# Mutational analysis of a minibinder against Lithostathine-like

The target was Lithostathine-like from Eublepharis macularius.

Target sequence: MGQVVYLGLCLLGCLIFNPRVEGADDDTVTAKSPCPEGALLFRRNCYEVFSNALPWRSAEKECQTLEEGAHLVSIQDIQELRFLSSYLRRQNAGYNVWIGLHDPVSYRGQNWAWSSGTPYDPSASFWNGWRPSSYSSLCVAISPSGSSRWIQRDCSNPFPYVCKYRPFY

Starting minibinder: NDEQEIQRLKQLALHAASKRFVRENPDYPEAYENGEGPSGEETPAERALRARNERIKALAERGDIEALRRILAELQ

The two are predicted to dock like this:
Amino acid sequence: MGQVVYLGLCLLGCLIFNPRVEGADDDTVTAKSPCPEGALLFRRNCYEVFSNALPWRSAEKECQTLEEGAHLVSIQDIQELRFLSSYLRRQNAGYNVWIGLHDPVSYRGQNWAWSSGTPYDPSASFWNGWRPSSYSSLCVAISPSGSSRWIQRDCSNPFPYVCKYRPFY
Amino acid sequence: NDEQEIQRLKQLALHAASKRFVRENPDYPEAYENGEGPSGEETPAERALRARNERIKALAERGDIEALRRILAELQ
Repeated sequence: MGQVVYLGLCLLGCLIFNPRVEGADDDTVTAKSPCPEGALLFRRNCYEVFSNALPWRSAEKECQTLEEGAHLVSIQDIQELRFLSSYLRRQNAGYNVWIGLHDPVSYRGQNWAWSSGTPYDPSASFWNGWRPSSYSSLCVAISPSGSSRWIQRDCSNPFPYVCKYRPFY
Repeated sequence: NDEQEIQRLKQLALHAASKRFVRENPDYPEAYENGEGPSGEETPAERALRARNERIKALAERGDIEALRRILAELQ
């Protein structure tokens, strides 16, 4: 169509340059966010889904590289989980998504921890009775079923991932 | 695959653009935290950020990986 893409170039017979189309995206006041475009704010954190698939440790490293103090998402309560689940649904993700829960000391058994250092509470209600139990699948992802279902997978599996970090401002 | 790399580069560039914007506009965070932001009108700096973000998204829609890498490097 005759999108703005034609404008600056409609030179034949249109020597009067097209005025910038006002009222388009340029003039629209948009909600301002302390998070980058594509990331969502919840409370005092930005949450950003990356659709490129990585093994868990590589995904954690990417989050940390993105921002100091950033990690794969940790989840503290049901409201945070509901927010995250809604965000993931909007991304139309049909794949597992890495979160920050893993077992870094698997030899001794269940030593699950958030990569962020946030305390892990296996009794939190948002787990809905789920507990990681495998000694060989040491990382946790959110299932694509549209519910907040947890799955344990080998940390070498490449999945999309969610980073959680402090807003820029 | 190329699609994943395009999306990754797009997201990294958008992130870097926002981070650079805040670094170059140190008064912006205080205005935003007051819940109103600047008087509702887009400042020239905000307009420049929006234009840069639109360019990044356009490059991603075209699949121009080299241009995305170049703009990401410039922003970092």

All structures and all effects on binding described here were computed from models of the complex, not measured.

## 1. Asparagine 53 to aspartate

Mutating asparagine 53 to aspartate, in binder helix 3, lowered predicted affinity. Asn53 had formed a hydrogen bond with target Glu37, whereas aspartate placed a negative charge beside that carboxylate. Exchanging a hydrogen-bond donor for a like charge probably explained the decrease, although binder Tyr32 also lost its hydrogen bonds to the target backbone. The starting sequence remained the working design.

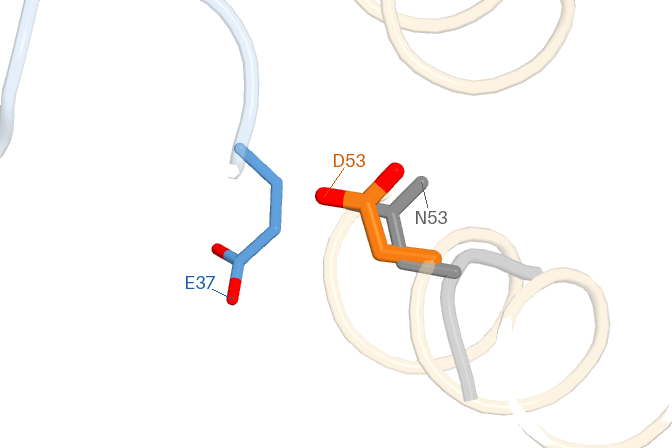
Asparagine 53 to aspartate beside target Glu37, with the old side chain in gray, the new one in orange and target residues in blue. Dashes in these pictures mark polar contacts in a single prediction; the text goes by what most predictions agree on, which may be fewer bonds.

## 2. Glutamate 33 to aspartate and proline 38 to glutamine

The paired mutations glutamate 33 to aspartate, in helix 2, and proline 38 to glutamine, in the following loop, left predicted affinity essentially unchanged. Glu33 had only grazed target Tyr169, while Asp33 formed a salt bridge with target Arg44. Gln38 gave up most of the proline's packing on target Lys32, and binder Tyr32 again lost its bonds to the target backbone. These effects may have offset one another. Neither mutation was kept.

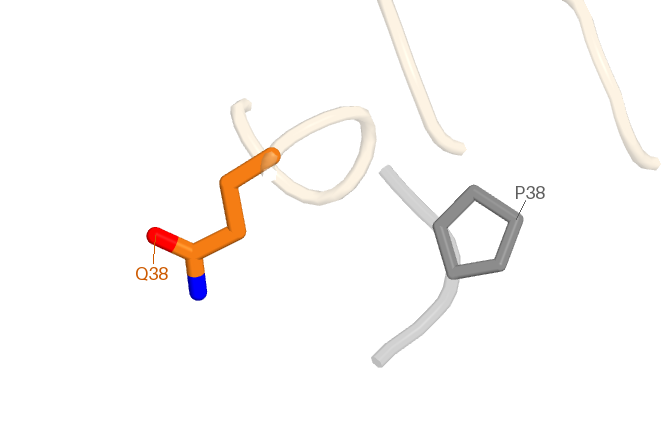
Proline 38 to glutamine, with the old binder superposed on the new pose and no target residue near enough to draw.

## 3. Lysine 19 to leucine

Predicted affinity fell when lysine 19, in helix 1, was mutated to leucine. The lysine had lain against target Glu67 and Phe168 and formed a salt bridge with Glu67. Leucine still touched Glu67 but could not pair with its charge, and the Phe168 contact disappeared. The site appeared to suit a long, positively charged side chain, and Lys19 was retained.

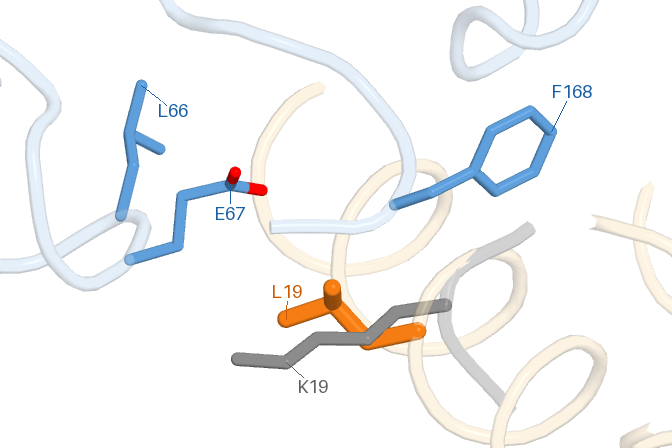
Lysine 19 to leucine, with target Leu66, Glu67 and Phe168.

## 4. Glutamate 42 to proline

Glutamate 42 to proline had no appreciable effect on predicted affinity. Neither residue made a persistent contact with the target, and the binder loop apparently tolerated the more rigid backbone. The mutation was not adopted.

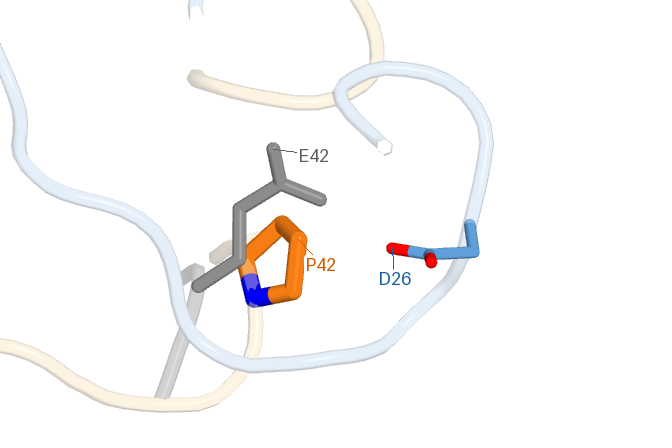
Glutamate 42 to proline, with target Asp26.

## 5. Glutamate 46 to aspartate

With glutamate 46 mutated to aspartate in helix 3, predicted affinity was about the same. The shorter side chain preserved the salt bridge with target Lys32 and also packed against that lysine, while binder Pro29 lost contact with target Tyr169. Either acidic residue seemed able to serve here, and the working design kept Glu46.

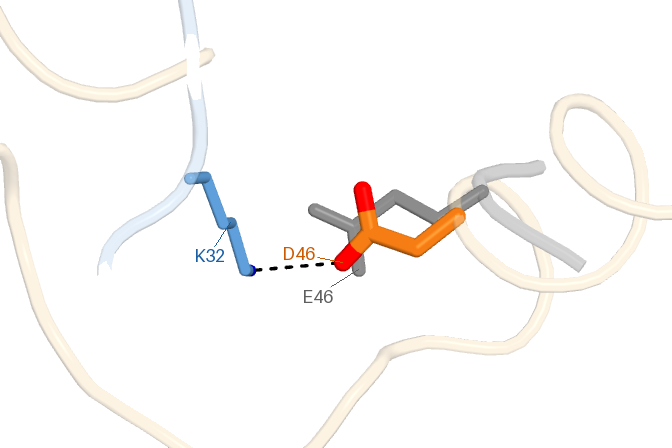
Glutamate 46 to aspartate, with target Lys32.

## 6. Glutamate 41 to lysine

The charge reversal glutamate 41 to lysine left predicted affinity level. Glu41, in the binder loop, had made only marginal contact with target Lys32, whereas Lys41 formed a salt bridge with target Asp27. Binder Tyr28 also took over packing on target Lys32 from binder Tyr32. The new ion pair brought no net benefit, perhaps because it joined loops that could move, and the variant was set aside.

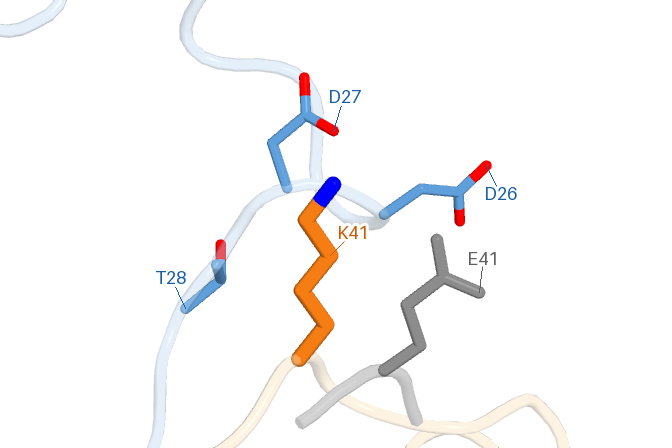
Glutamate 41 to lysine, with target Asp26, Asp27 and Thr28.

## 7. Glutamine 11 to phenylalanine

Mutation of glutamine 11 to phenylalanine, in helix 1, caused a large fall in predicted affinity. Gln11 had hydrogen-bonded to the backbone of target Val49 and rested against Phe50, both in a strand. The variant could not be placed reliably on the target, so its contacts were unknown. A bulky ring unable to make the amide's hydrogen bond was plausibly a poor fit, and Gln11 stayed.

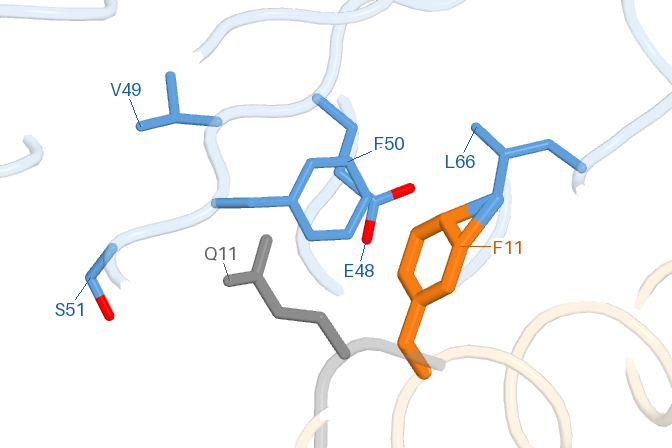
Glutamine 11 to phenylalanine, with target Glu48, Val49, Phe50, Ser51 and Leu66.

## 8. Arginine 8 to glutamine

Arginine 8 to glutamine, also in helix 1, decreased predicted affinity. Arg8 had packed against target Asn52, but Gln8 only brushed target Glu62 and the binder shifted position. Binder Gln4 also left target Asn52, and binder Gln11 lost its bond to the target Val49 backbone. The start of helix 1 seemed to have lost its hold without gaining a replacement. The working design was unchanged.

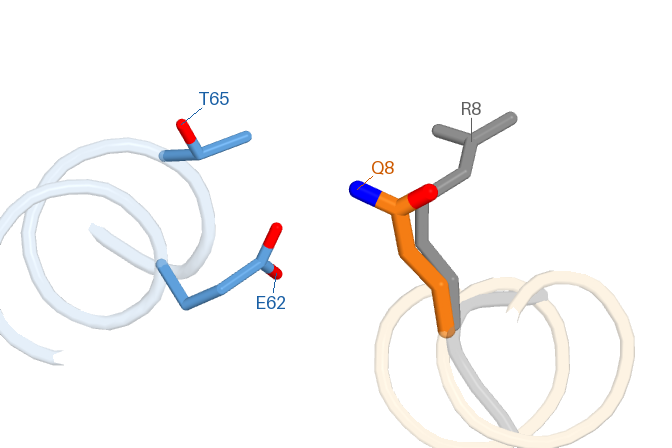
Arginine 8 to glutamine, with the old binder superposed on the new pose and target Glu62 and Thr65 drawn.

## 9. Proline 29 to methionine

Predicted affinity rose when proline 29, in helix 2, was mutated to methionine. Pro29 had touched target Tyr169, whereas Met29 packed against target Pro34, a nonpolar partner suited to its long, flexible side chain. Binder Tyr28 replaced binder Tyr32 in packing on target Lys32 and bonding to the target Ser33 backbone. A similar exchange had brought no gain in variant 6, which pointed to the methionine's own packing as the likelier cause. This variant became the working design.

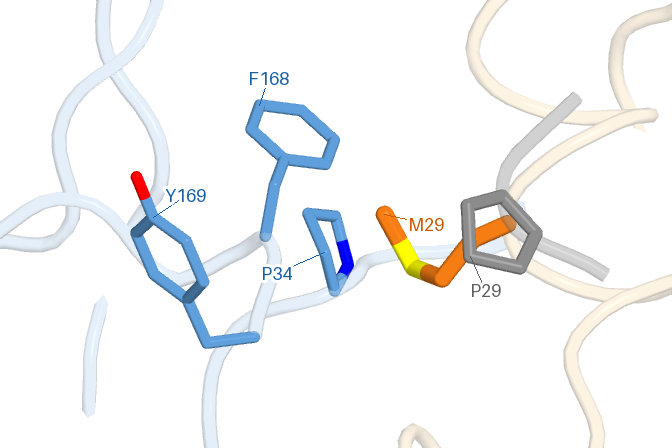
Proline 29 to methionine, with target Pro34, Phe168 and Tyr169.

## 10. Glutamine 11 to tyrosine

With glutamine 11 mutated to tyrosine, predicted affinity was much lower. In the working design, Gln11 bonded to the backbone of target Val49 and Ser51. Tyr11 packed on target Phe50 and Ser51 and formed a hydrogen bond with Ser51, but the backbone bonds were gone and the binder was displaced. Together with variant 7, this suggested that an aromatic ring fitted poorly here even when it carried a polar group. Gln11 was retained.

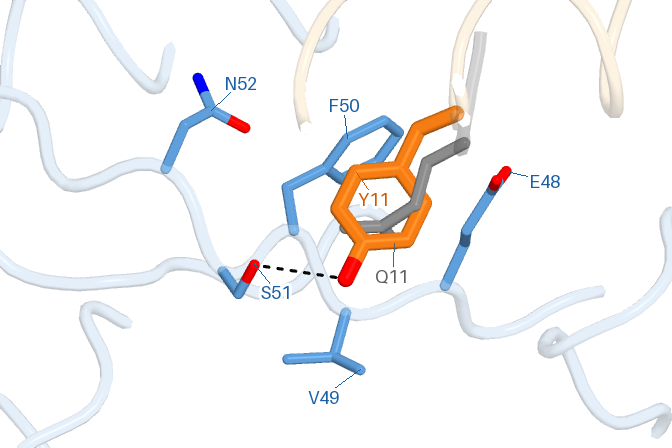
Glutamine 11 to tyrosine, with target Glu48, Val49, Phe50, Ser51 and Asn52.

## 11. Proline 38 to serine

Proline 38 to serine made little difference to predicted affinity. In the working design this loop proline packed on target Ala31, while serine only skimmed target Val29 and Ala31. The proline's contact therefore appeared dispensable, although small gains elsewhere may have compensated. The mutation was not carried forward.

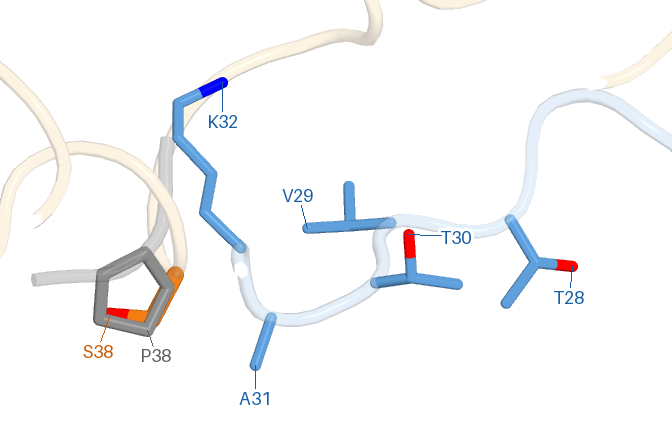
Proline 38 to serine, with the target segment from Thr28 to Lys32.

## 12. Serine 18 to phenylalanine

Mutating serine 18 to phenylalanine, in helix 1, increased predicted affinity. The small serine had reached only target Pro36, whereas the ring packed against target Pro34, Cys35, Pro36 and Phe168. Proline rings and aromatic side chains are good partners for a flat hydrophobic group, and fuller coverage of this patch probably produced the gain. Binder Ala31 and Tyr32 also came into contact with target Lys32. Phe18 joined Met29 in the working design.

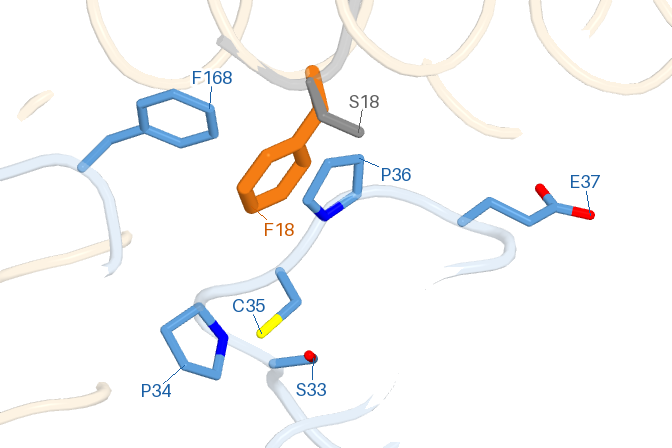
Serine 18 to phenylalanine, with target Ser33 to Glu37 and Phe168.

## 13. Phenylalanine 18 to leucine

Phenylalanine 18 to leucine lowered predicted affinity sharply. Leucine still contacted target Cys35, Pro36 and Phe168 but did not reach Pro34. Hydrogen bonds along helix 1 also rearranged, with binder His15 losing its bond to target Glu48 and binder Gln11 gaining one. Hydrophobicity alone appeared insufficient without the reach and flat face of the ring, and Phe18 was kept.

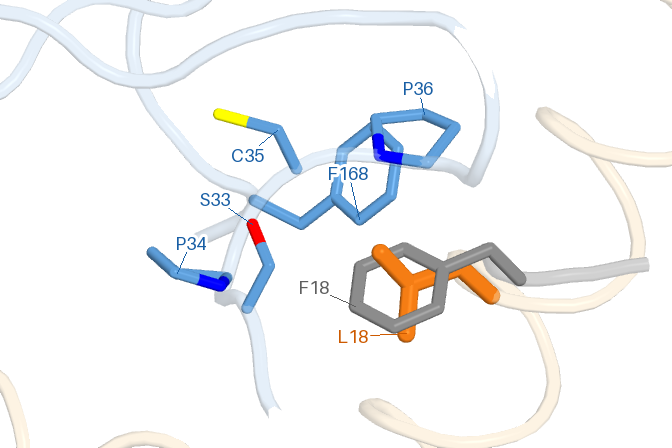
Phenylalanine 18 to leucine, with target Ser33 to Pro36 and Phe168.

## 14. Glutamate 33 to glutamine

Predicted affinity held steady after mutation of glutamate 33 to glutamine. Both of these similarly sized side chains packed from helix 2 against target Tyr169, so the contact did not seem to depend on charge. Glu33 stayed in the working design.

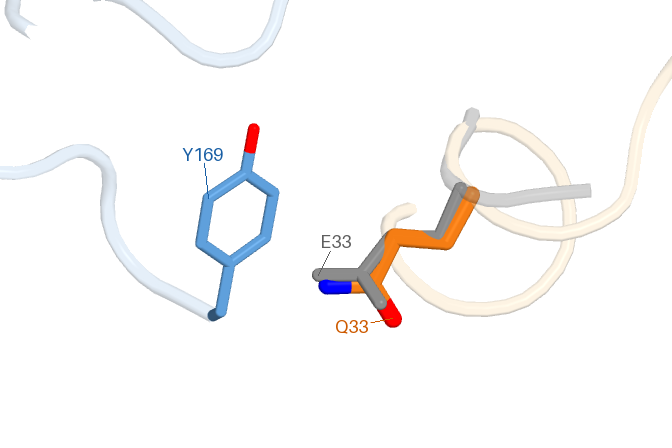
Glutamate 33 to glutamine, with target Tyr169.

## 15. Phenylalanine 18 to isoleucine

When phenylalanine 18 was mutated to isoleucine, predicted affinity fell. The branched side chain kept contact with target Cys35 and Pro36 but lost Pro34 and Phe168, again suggesting that an aliphatic residue covered the patch incompletely. The contacts did not explain why the decrease was smaller than with leucine. The working design kept Phe18.

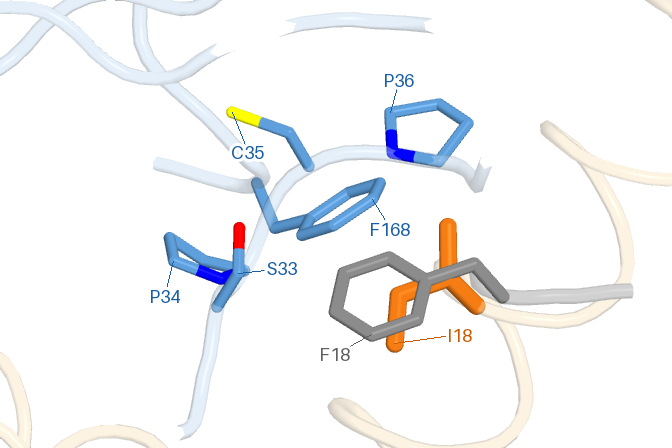
Phenylalanine 18 to isoleucine, with target Ser33 to Pro36 and Phe168.

## 16. Arginine 8 to asparagine and proline 38 to glutamate

With arginine 8 mutated to asparagine and proline 38 to glutamate, predicted affinity was higher. Unlike glutamine in variant 8, Asn8 maintained packing on target Asn52, and it added a hydrogen bond to target Ser51 involving the backbone. Glu38 exchanged the proline's packing on target Val29 for glancing contacts with target Asp27, Thr30 and Ala31. Binder Gln11 lost its bond to target Val49 but bonded to target Glu48 and the Glu37 backbone. Neither mutation was tested alone, so the gain belonged to the pair, and both entered the working design.

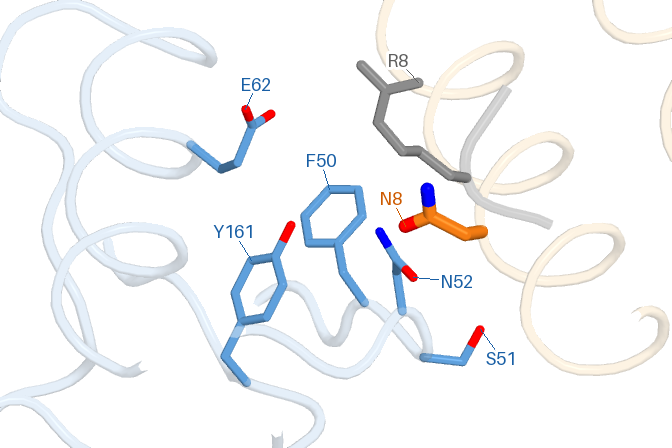
Arginine 8 to asparagine, with target Phe50, Ser51, Asn52, Glu62 and Tyr161.

## 17. Glutamate 38 to histidine

Glutamate 38 to histidine left predicted affinity much as it was. Histidine packed on target Ala31, which glutamate had only grazed. Neither this closer contact nor the loss of negative charge appeared to matter, and Glu38 was kept.

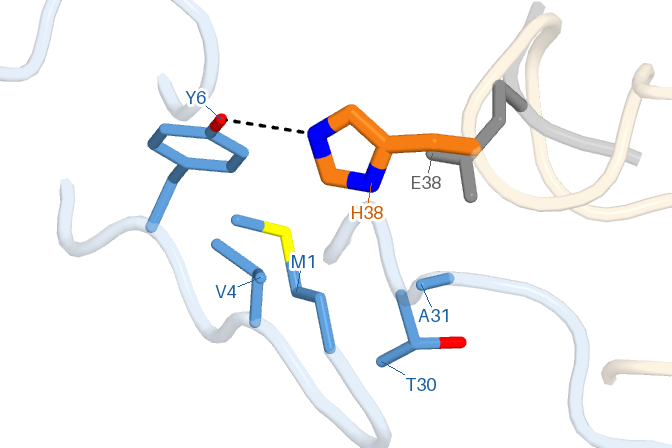
Glutamate 38 to histidine, with target Met1, Val4, Tyr6, Thr30 and Ala31.

## 18. Glutamate 38 to serine

Mutating glutamate 38 to serine produced no clear change in predicted affinity. Serine made faint contacts with target Val29 and Thr30, no more substantial than those of glutamate. The tolerance of this position suggested that the gain in variant 16 did not require glutamate and may have owed more to Asn8. The working design was unchanged.

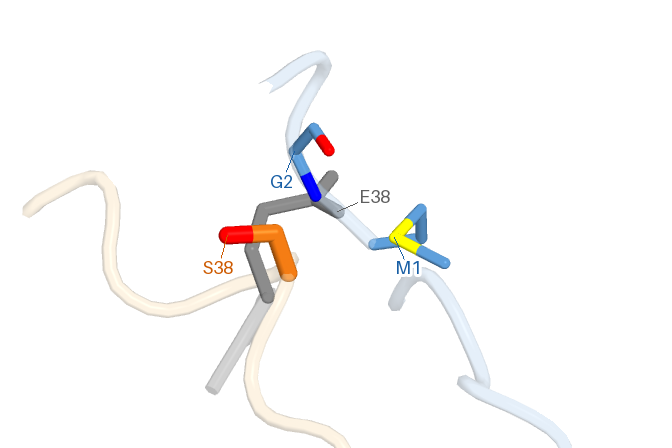
Glutamate 38 to serine, with the old binder superposed on the new pose and target Met1 and Gly2 drawn.

## Final design and interface preferences

The best design was variant 16, which carried Asn8, Phe18, Met29 and Glu38. Its predicted affinity was far higher than that of the starting sequence, and its interface was modelled with confidence.

Final minibinder: NDEQEIQNLKQLALHAAFKRFVRENPDYMEAYENGEGESGEETPAERALRARNERIKALAERGDIEALRRILAELQ

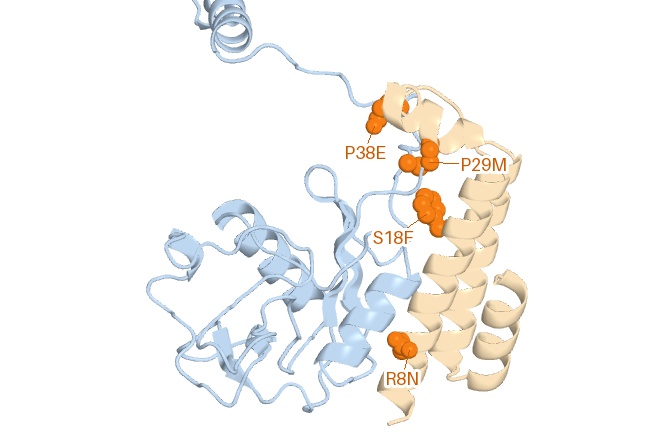
The final complex, with the target in pale blue, the binder in pale orange and side chains that differ from the start as orange spheres.

The predictions favored a nonpolar center covering target Pro34, Cys35, Pro36 and Phe168, supplied by an aromatic ring at binder position 18 and a long hydrophobic side chain at 29. Beside it, they favored polar residues along helix 1: asparagine at 8 near target Ser51 and Asn52, glutamine at 11 against the strand bearing Glu48 and Phe50, and lysine at 19 beside Glu67. Binder His15, which was never varied, bonded to target Glu48 and Glu67. Target Glu37 was met by a neutral hydrogen-bond donor at binder position 53 and by binder Lys57, while target Lys32 paired with either acidic residue at 46.

Binder positions 33, 38, 41 and 42 tolerated the substitutions tried, and new salt bridges from 33 and 41 brought no net predicted gain. The choices the predictions disfavored were aromatic rings at 11, leucine or isoleucine in place of the ring at 18, glutamine at 8, leucine in place of the charge at 19, and an acid at 53 facing target Glu37.